A helical minibinder for a MarR-type helix-turn-helix domain

How do you cover a greasy patch that has charges all around it? On this target, an HTH MarR-type domain-containing protein from Alphaproteobacteria, leucines, methionines and alanines lie close to lysines, arginines and an aspartate. A binder has to bury the first group while leaving the second with water or a suitable partner. Nothing here is measured experimentally: the structures and the effects on binding are all computational predictions.

Here is the target: MAFPADTGSSYDLDKQVGFRLRLAMQKHTDIFFKNMDLGLTQAQFATMARLRTTGACSQNQLGRSVGLDTASMVGVIRRLKARKLISIAKNKEDRRRVIIDLTAAGHMLIGNAIEMGTRANEQTLAPLTATQRKQLISLLSLLVASEDDAPEE

And here is the starting binder, 77 residues long: MKKSKSESEKEKIRRKLQKILFKLQEEFLKLFAELYEYILKNAKSPEELRKAEKILNKFLKPIFKILRAFREKIDKI

Here is the predicted structure of the unmutated complex.
């Protein structure tokens, strides 16, 4: 006979935001891999998509803009460079820093990758109405906003 | 609730094949980027480059469809 669960009834794991986010991310990760025919991880895809939008930027700016720590960003950059999808150049104003940009091949392939990522996004969000999708993105954006990113007005 | 031993072995096989396919996709992308760089370096004019890019892009779509179909069969194991 298992112990009854009546002790501890005030705590509800199913209501914990960290638990719900982890489950949702696991599901999205599976959907993403089913749709990403180019063999890009989510981090690699996000990095390339961000570079398409912002253009060339420093490694630190890129890491912050896609939510990757330094070690993870170094690994992502190494793999994308080895596949010739990004280029690395020394910063003209500070030669100790590097500037990351998409190569011509990276630009050509990111459009196909975005179609695949969009398909994954639609599949993850399929249980939600259009209104619920907007609400979800808005709420997640509020959760990840930082003091430095909040405008005064 | 419990998976049978046979179903657990199928899950391990599926995951292994998925990883191998992902490596195949990664290597293809690398070789394709190398091919594109070679064409950029050797195109004699912007018109030749545009023609070559059109051919490469046309080549990509059937390959992506084949890889996706293979992934779908693996996912069903």
């Amino acid at each position: 006979m298992a112990f009854p669960a009546d002790t501890g009834s005030s705590y509800d794991l199913d209501k914990q935001v960290g638990f719900r986010l982890r489950l949702a991310m696991q599901k999205h990760t599976d959907i993403f891999f089913k749709n990403m025919d180019l063999g890009l991880t989510q981090a690699q895809f996000a990095t390339m998509a961000r570079l398409r939008t912002t253009g060339a930027c420093s490694q630190n700016q890129l890491g912050r803009s896609v939510g990757l720590d330094t070690a993870s960003m170094v690994g992502v950059i190494r793999r994308l460079k080895a596949r010739k999808l990004i280029s690395i150049a020394k910063n003209k104003e500070d030669r100790r820093r590097v500037i990351i940009d998409l190569t011509a091949a990276g630009h050509m392939l990111i459009g196909n990758a975005i179609e695949m990522g969009t398909r994954a996004n639609e599949q993850t969000l399929a249980p939600l109405t259009a209104t619920q999708r907007k609400q979800l993105i808005s709420l997640l954006s509020l959760l990840v906003a930082s003091e430095d990113d909040a405008p005064e007005e | 609730m419990k998976k049978s031993k046979s179903e657990s072995e199928k899950e391990k096989i599926r995951r292994k094949l998925q990883k191998i396919l992902f490596k195949l996709q990664e290597e293809f992308l690398k070789l394709f980027a190398e091919l594109y760089e070679y064409i950029l370096k050797n195109a004699k004019s912007p018109e030749e480059l545009r023609k070559a890019e059109k051919i490469l892009n046309k080549f990509l779509k059937p390959i992506f469809k084949i890889l996706r179909a293979f992934r779908e069969k693996i996912d069903k194991i």

The binder meets the target with two helices. Each mutant is compared with the template, the best design up to that point.

1. We begin with p.Gln25Ser/p.Leu29Glu, and predicted affinity falls. In the template, binder Gln25 hydrogen-bonds to the backbone of target Asp37, and binder Leu29 nestles among target Leu38, Leu40, Leu85 and Leu109. The mutant cannot be placed reliably. Serine may be too short for that bond, and a carboxylate among leucines is probably costly, but we cannot separate the two effects.

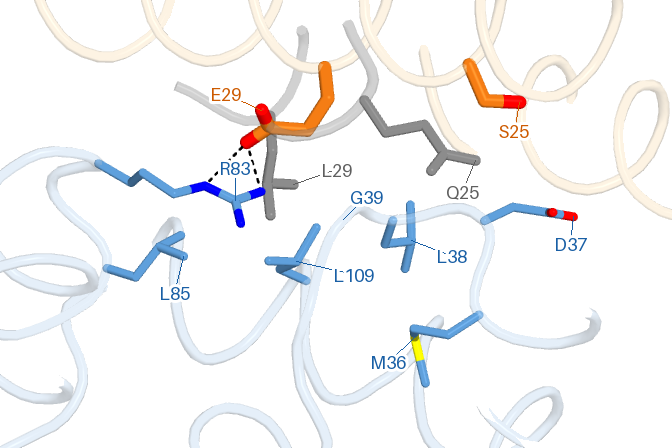
Swaps p.Gln25Ser/p.Leu29Glu near target Asp37, Leu38, Leu85 and Leu109, with old side chains gray, new ones orange and target residues blue. Only one of the repeated predictions is pictured each time, with dashes for its possible hydrogen bonds; only those that persist from model to model count as bonds in the text.

2. The pair p.Arg15Lys/p.Phe64Tyr is predicted to be neutral. Binder position 15 has no lasting contact either way. On the second helix, Phe64 lies against target Leu38, Asn112 and Met116; tyrosine trades Leu38 for Asp37 and adds a hydrogen bond to Asn112. The polar gain may just offset the lost leucine contact, and the template stays.

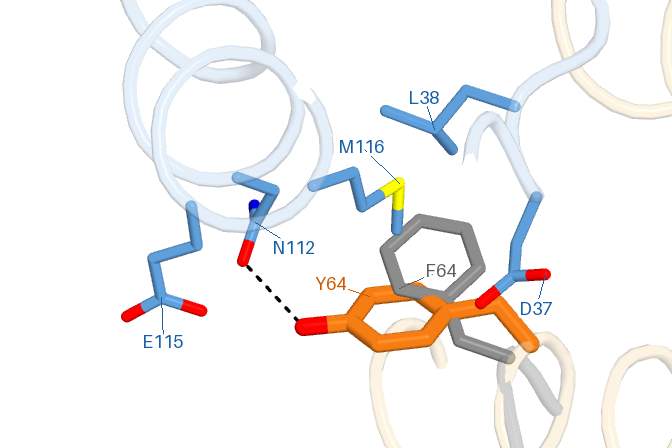
Swap p.Phe64Tyr beside target Asp37, Leu38, Asn112 and Met116.

3. With p.Arg68Ala, predicted affinity is essentially unchanged. Binder Arg68 hydrogen-bonds to target Asn35 and the Lys34 backbone and forms a salt bridge with Asp37, but also sits near the like charge of Arg119. Alanine merely touches Asp37. Elsewhere some packing is lost, while binder Glu26 gains salt bridges to target Arg79 and Arg83. These bridges and the relieved repulsion may compensate for the losses. We keep the arginine.

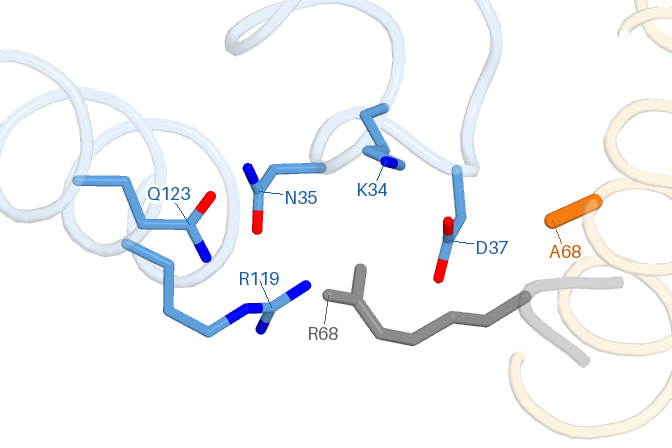
Swap p.Arg68Ala with target Lys34, Asn35, Asp37 and Arg119.

4. Next comes p.Phe22Leu/p.Arg71Ser, for which the modelled interaction gets weaker. Binder Phe22 covers target Phe33, Gly39, Leu40 and Thr41, while binder Arg71 leans on Phe33 and Lys34 and hydrogen-bonds to the Phe33 backbone. Both replacements are smaller and could leave that region less covered, though without a trustworthy model of the mutant this is conjecture.

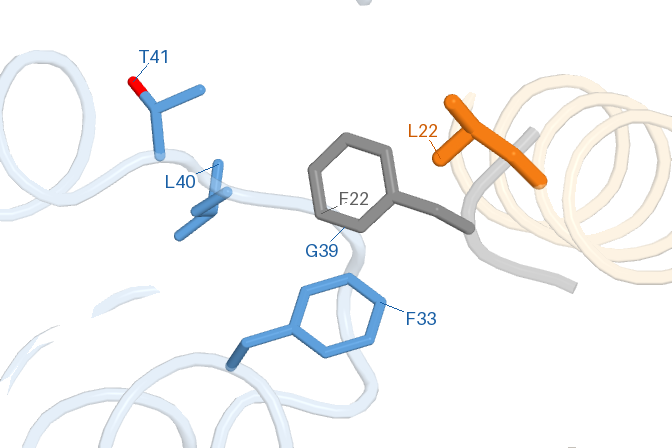
Swap p.Phe22Leu facing target Phe33, Gly39, Leu40 and Thr41.

5. Predicted affinity is lower for p.Leu40Ile/p.Glu53Trp. Both binder positions are peripheral: Leu40 grazes target Ala104, and Glu53 grazes Met108. No dependable pose emerges, and such faint contacts do not explain the loss. A bulky indole might crowd the edge, or a beta-branched residue might unsettle the first helix.

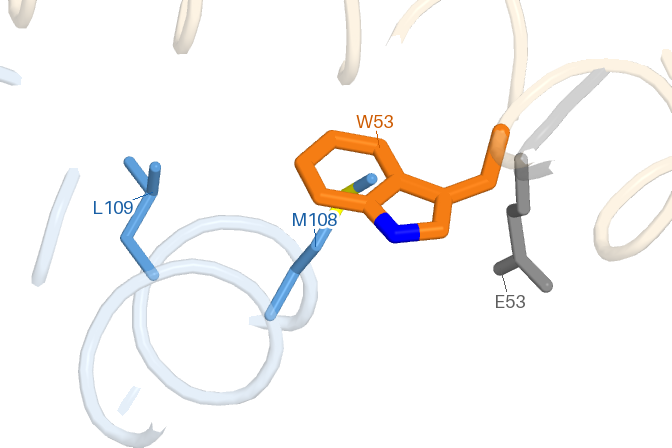
Swap p.Glu53Trp, laid onto the template's pose, near target Met108 and Leu109.

6. The combination p.Glu37Lys/p.Phe64Leu is predicted to be deleterious. Binder Glu37 forms a salt bridge with target Lys84, so lysine would turn attraction into repulsion. Leucine at binder position 64 also changes the shape offered to target Leu38, Asn112 and Met116. The charge reversal is a plausible culprit, but the swaps come together and the mutant's placement is uncertain.

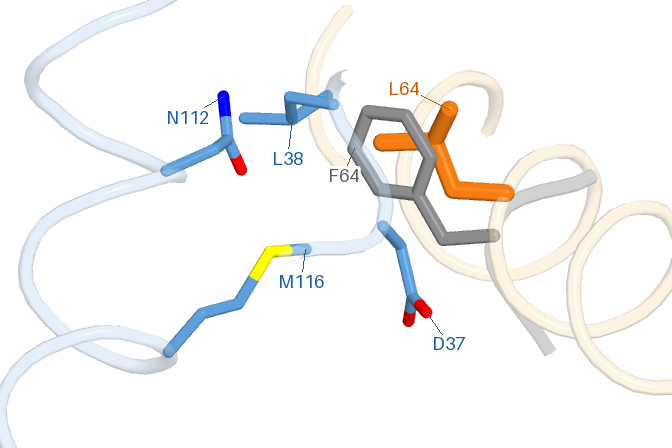
Swap p.Phe64Leu among target Asp37, Leu38, Asn112 and Met116.

7. For p.Gln25Met/p.Glu53Ile, predicted affinity drops. Methionine cannot reproduce the hydrogen bond from binder Gln25 to the target Asp37 backbone, and isoleucine removes a helix-friendly, soluble residue at the rim near target Met108. Either could matter; there is no convincing pose to inspect.

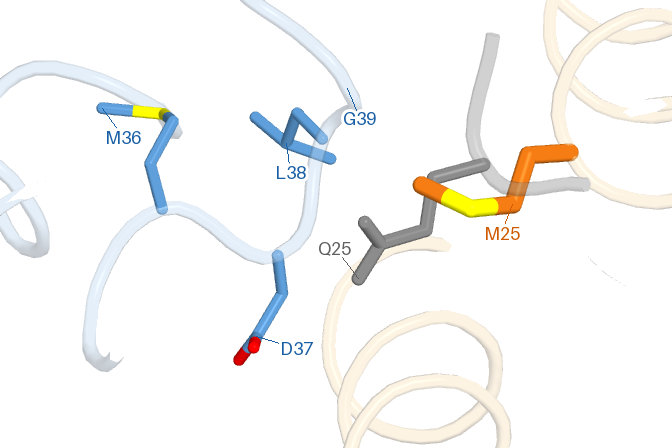
Swap p.Gln25Met along target Met36, Asp37, Leu38 and Gly39.

8. Now p.Glu26Asp/p.Glu53Trp: the modelled interaction weakens. Binder Glu26 rests against target Gly39 and Arg83, and aspartate keeps its charge on a shorter arm. The new contacts cannot be read with confidence. As in mutant 5, tryptophan at binder position 53 accompanies a loss, which casts suspicion on it without isolating it.

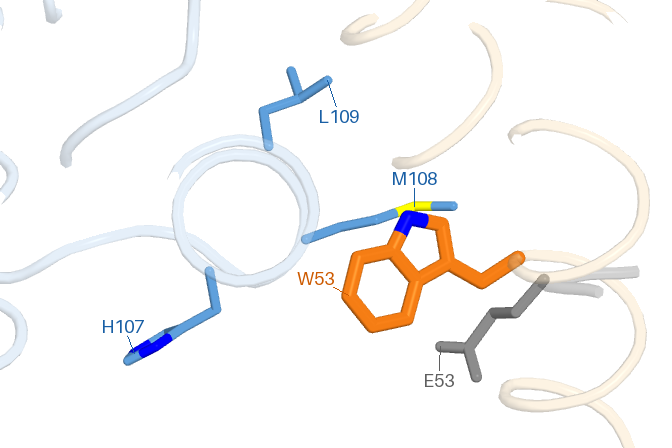
Swap p.Glu53Trp, superposed on the template's pose, by target His107, Met108 and Leu109.

9. On its own, p.Ala33Phe lowers predicted affinity. Binder Ala33, on the first helix, sits against target Lys84, and with phenylalanine the complex has no well-defined arrangement. The likely reading is steric: a methyl group lets the helix come close, where a ring would push it away.

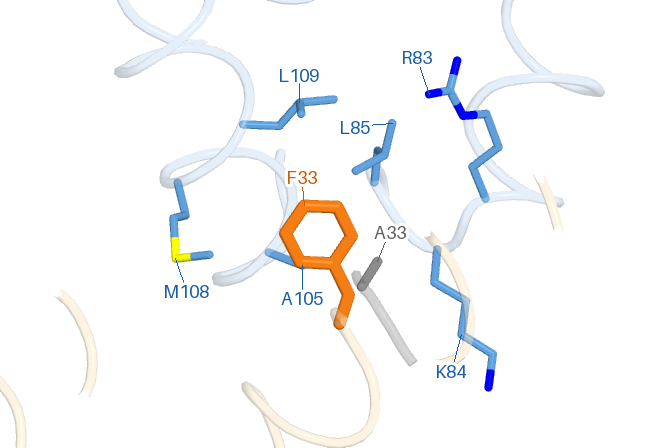
Swap p.Ala33Phe surrounded by target Arg83, Lys84, Leu85 and Leu109.

10. With p.Arg15Lys/p.Glu26Asp, predicted affinity rises. Binder position 15 still makes no regular contact. Where Glu26 only lay against target Gly39 and Arg83, Asp26 forms a salt bridge with Arg83. Binder Glu34 also pairs with target Lys84 and binder Lys30 reaches Ala82, although binder Phe22, Gln25 and Leu29 lose some packing. The shorter acid may place its charge better, which would point to the tryptophan in mutant 8, but Asp26 is never tested alone. Both swaps enter the template.

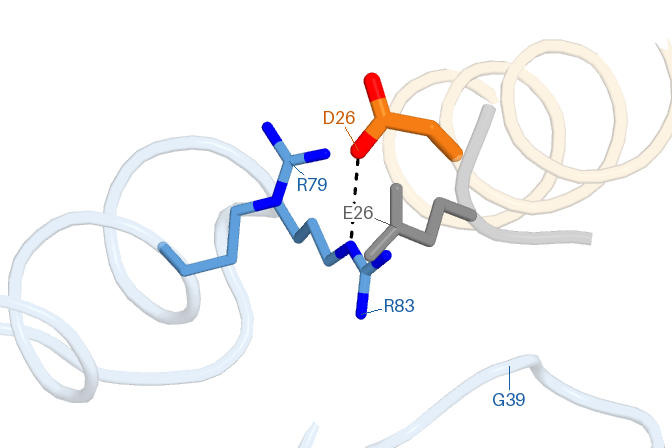
Swap p.Glu26Asp with target Gly39, Arg79 and Arg83.

11. Predicted affinity falls sharply with p.Leu56Glu. Binder Leu56, on the second helix, lies against target Met108, and the mutant yields no credible pose. A carboxylate beside methionine would give up water without finding a counter-charge, and it might disturb the packing between the binder's own helices too.

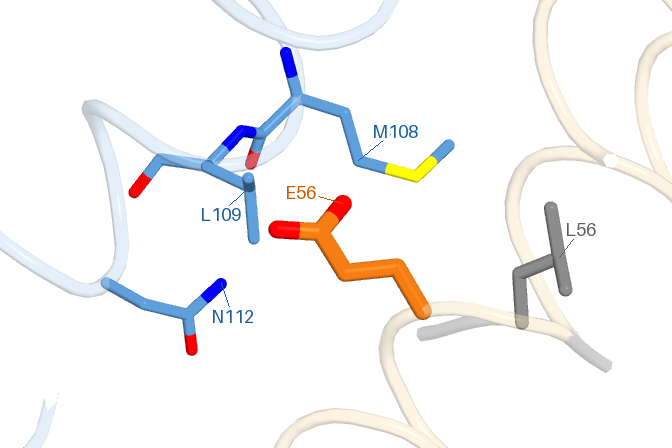
Swap p.Leu56Glu, placed on the template's pose, near target Met108, Leu109 and Asn112.

12. Under p.Phe64Ile, the modelled interaction gets stronger. Binder Phe64 now touches target Asp37, Leu38, Asn112 and Met116, and isoleucine keeps all but Asn112. Meanwhile binder Leu29 regains target Leu109, and binder Arg71 forms a salt bridge with Asp37. A compact side chain may let the helices settle better. Leucine here was paired with a charge reversal, so it offers no fair comparison. Ile64 is carried forward.

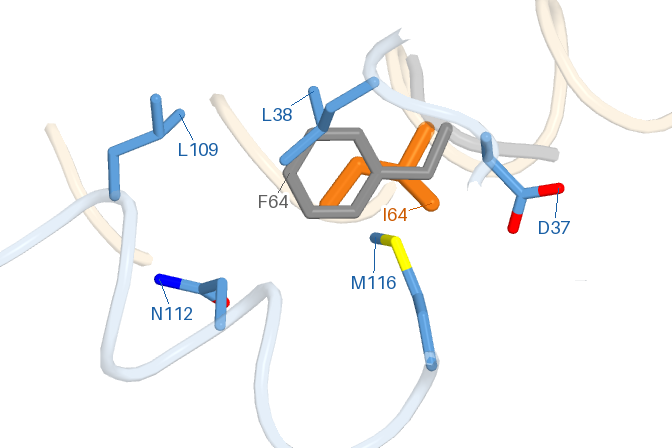
Swap p.Phe64Ile against target Asp37, Leu38, Asn112 and Met116.

13. The swap p.Tyr36Leu leaves predicted affinity about where it was. At this binder position, leucine covers target Ala104, Ala105 and Met108 just as tyrosine does, suggesting that nonpolar surface matters more than the ring or hydroxyl. Binder Ile64 picks up target Asn112, but Leu56 loses target Met108 and Asn57 loses its hydrogen bond to target Asn112. Tyr36 remains.

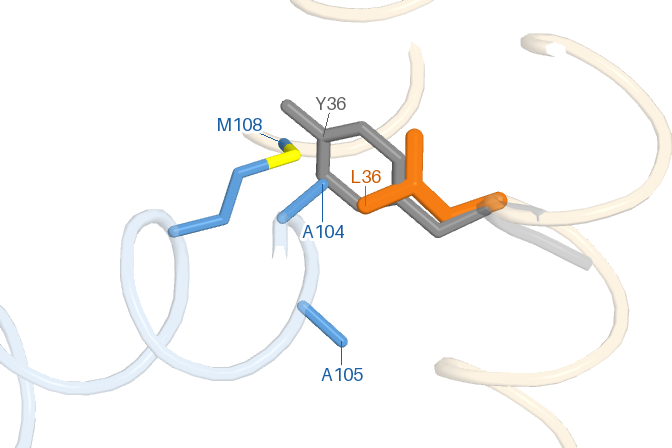
Swap p.Tyr36Leu over target Ala104, Ala105 and Met108.

14. Together, p.Leu29Ile/p.Leu67Phe give a higher predicted affinity. Binder Leu29 contacts target Arg83 and Leu109; isoleucine keeps both and adds Leu85, while binder Ile64 recovers target Asn112. Binder position 67 only brushes target Asp37, before and after. Better filling of the leucine patch is an attractive explanation, though Phe67 could contribute through the binder's own packing. The template takes both.

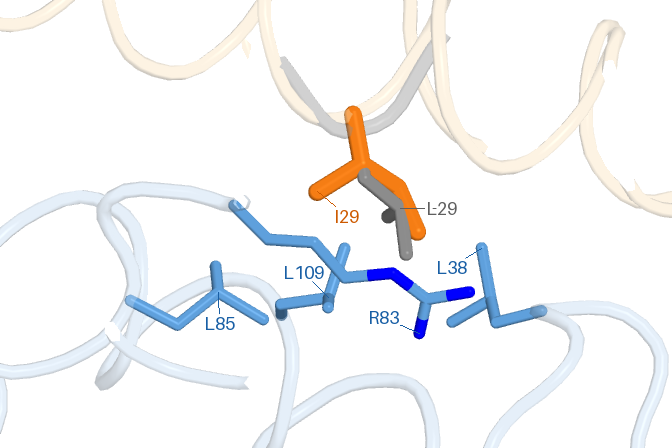
Swap p.Leu29Ile amid target Leu38, Arg83, Leu85 and Leu109.

15. The mutant p.Arg50Ala/p.Asn57Gln has a lower predicted affinity. Binder position 50 stays clear of the target, and Gln57, like Asn57, touches target Met108 and hydrogen-bonds to Asn112. Binder Ile29 gains target Leu38, while binder Phe32 loses Ala105. These small shifts do not really account for the result.

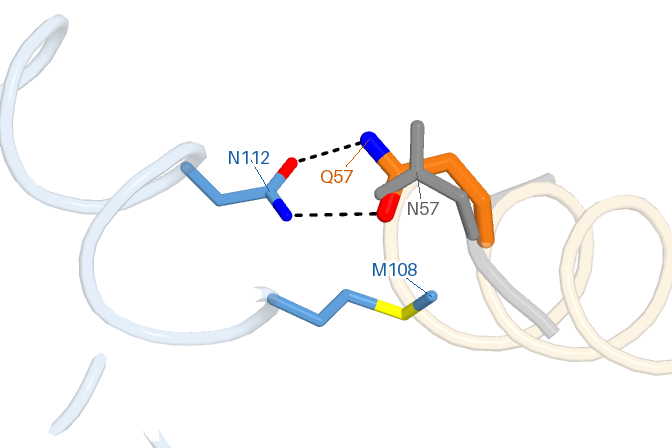
Swap p.Asn57Gln beside target Met108 and Asn112.

16. We turn to p.Gln18Tyr, which is predicted to be neutral. Binder Gln18 has no consistent partner, whereas tyrosine reaches target Phe33. An aromatic contact this far out may bury too little to help, and the template is unchanged.

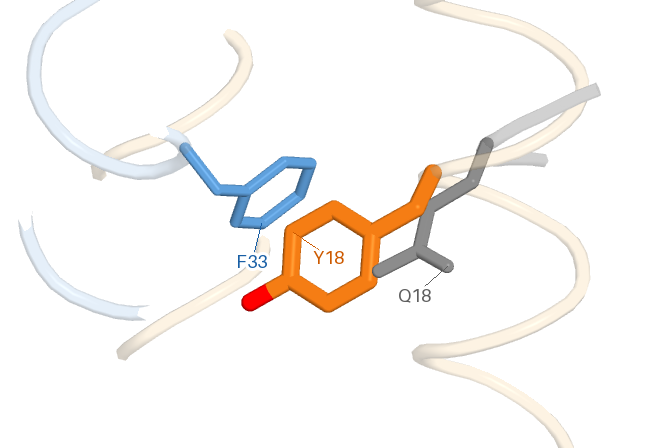
Swap p.Gln18Tyr near target Phe33.

17. With p.Tyr36Glu/p.Ile64Met, the modelled interaction gets much weaker. Binder Tyr36 covers target Ala104, Ala105 and Met108, and binder Ile64 fits against Asp37, Leu38, Asn112 and Met116. The mutant's pose is unresolved. Since leucine is tolerated at position 36, a charge on that nonpolar surface is a likely cause, but the flexible methionine may share the blame.

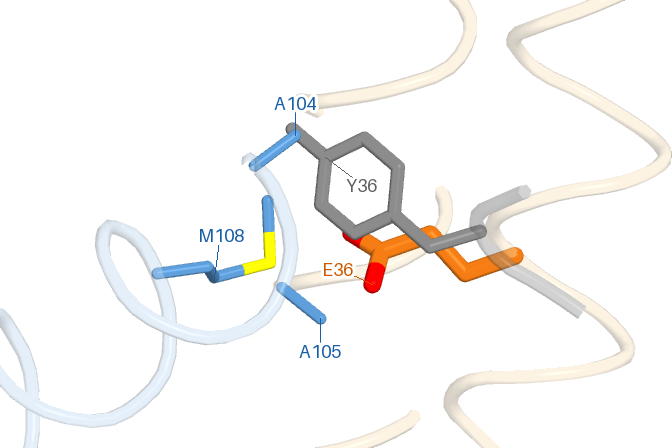
Swap p.Tyr36Glu, overlaid on the template's pose, at target Ala104, Ala105 and Met108.

18. Predicted affinity hardly moves with p.Phe22Glu. By now binder Phe22 only skims target Gly39, Arg79 and Arg83, and glutamate only skims Phe33; binder Phe32 also loses target Ala105. Position 22 seems marginal in this template, unlike in the starting design, which would explain why a charge is tolerated. We leave Phe22 in place.

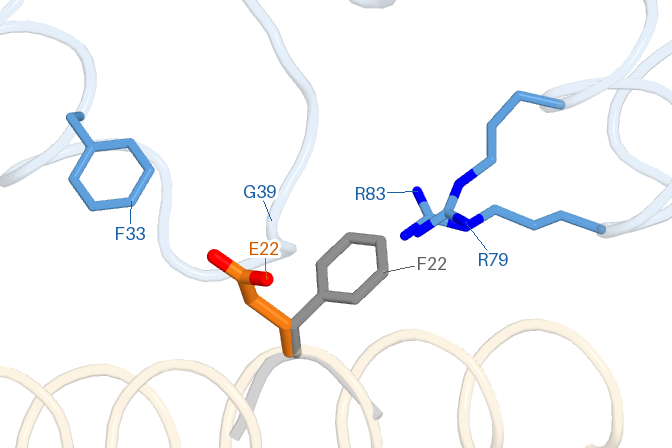
Swap p.Phe22Glu with target Phe33, Gly39, Arg79 and Arg83.

19. The swap p.Leu40Phe is predicted to be deleterious. Binder Leu40 just reaches target Ala104, and phenylalanine makes fuller contact. Binder Ile29 gains target Leu38, but binder Phe32 loses Ala105. The ring may nudge the helix, yet that same loss accompanies a neutral result in mutant 18, so the contacts leave the cause open.

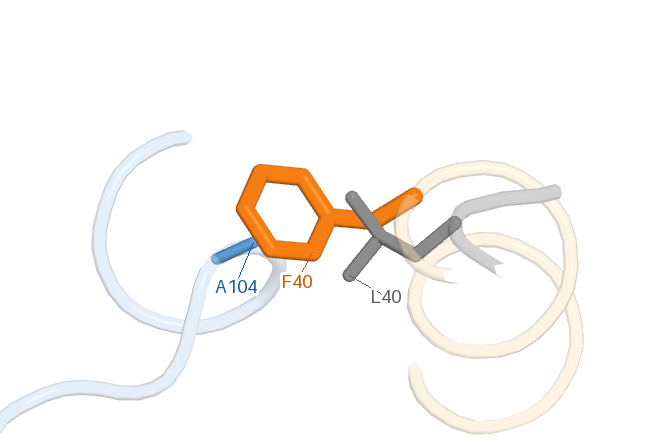
Swap p.Leu40Phe next to target Ala104.

The best design overall is therefore mutant 14, carrying p.Arg15Lys/p.Glu26Asp/p.Leu29Ile/p.Phe64Ile/p.Leu67Phe. Its predicted affinity is far higher than the starting binder's, and its interface is modelled with confidence.

Its sequence is: MKKSKSESEKEKIRKKLQKILFKLQDEFIKLFAELYEYILKNAKSPEELRKAEKILNKFLKPIIKIFRAFREKIDKI

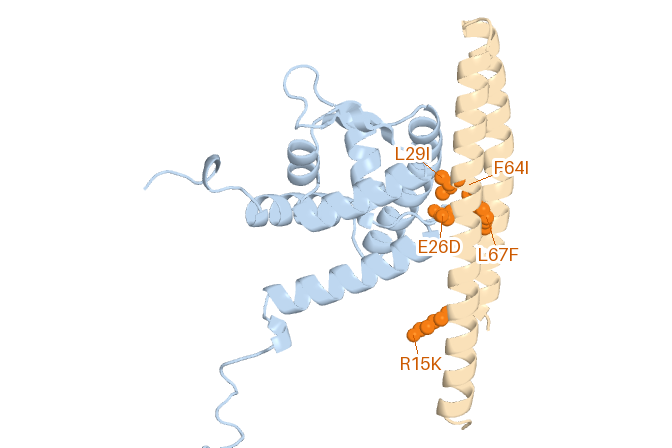
The whole final complex, with the target pale blue, the binder pale orange and side chains that differ from the start as orange spheres.

So what does this target want? The predictions favor a nonpolar centre with a close fit: binder Ile29 against target Leu85 and Leu109, Ile64 against Leu38 and Met116, and Phe32, Tyr36 and Leu56 around Met108. Leucine serves about as well as tyrosine at binder position 36, and position 33 does better with alanine than with a ring.

Around that centre, the favored design pairs binder Asp26 with target Arg83, binder Glu37 with target Lys84, and binder Arg71 with target Asp37. Binder Gln25 hydrogen-bonds to the target Asp37 backbone, and binder Asn57 and Lys61 to target Asn112. Binder Arg68, for all its contacts, appears replaceable.

The predictions argue against acids on the nonpolar face, clearly at binder position 56 and, from paired swaps, probably at 29 and 36. A positive charge facing target Lys84 is also suspect. Finally, extra hydrophobic bulk at the rim, at binder positions 18, 40 and 53, brings no predicted gain in these mutants and often accompanies a loss.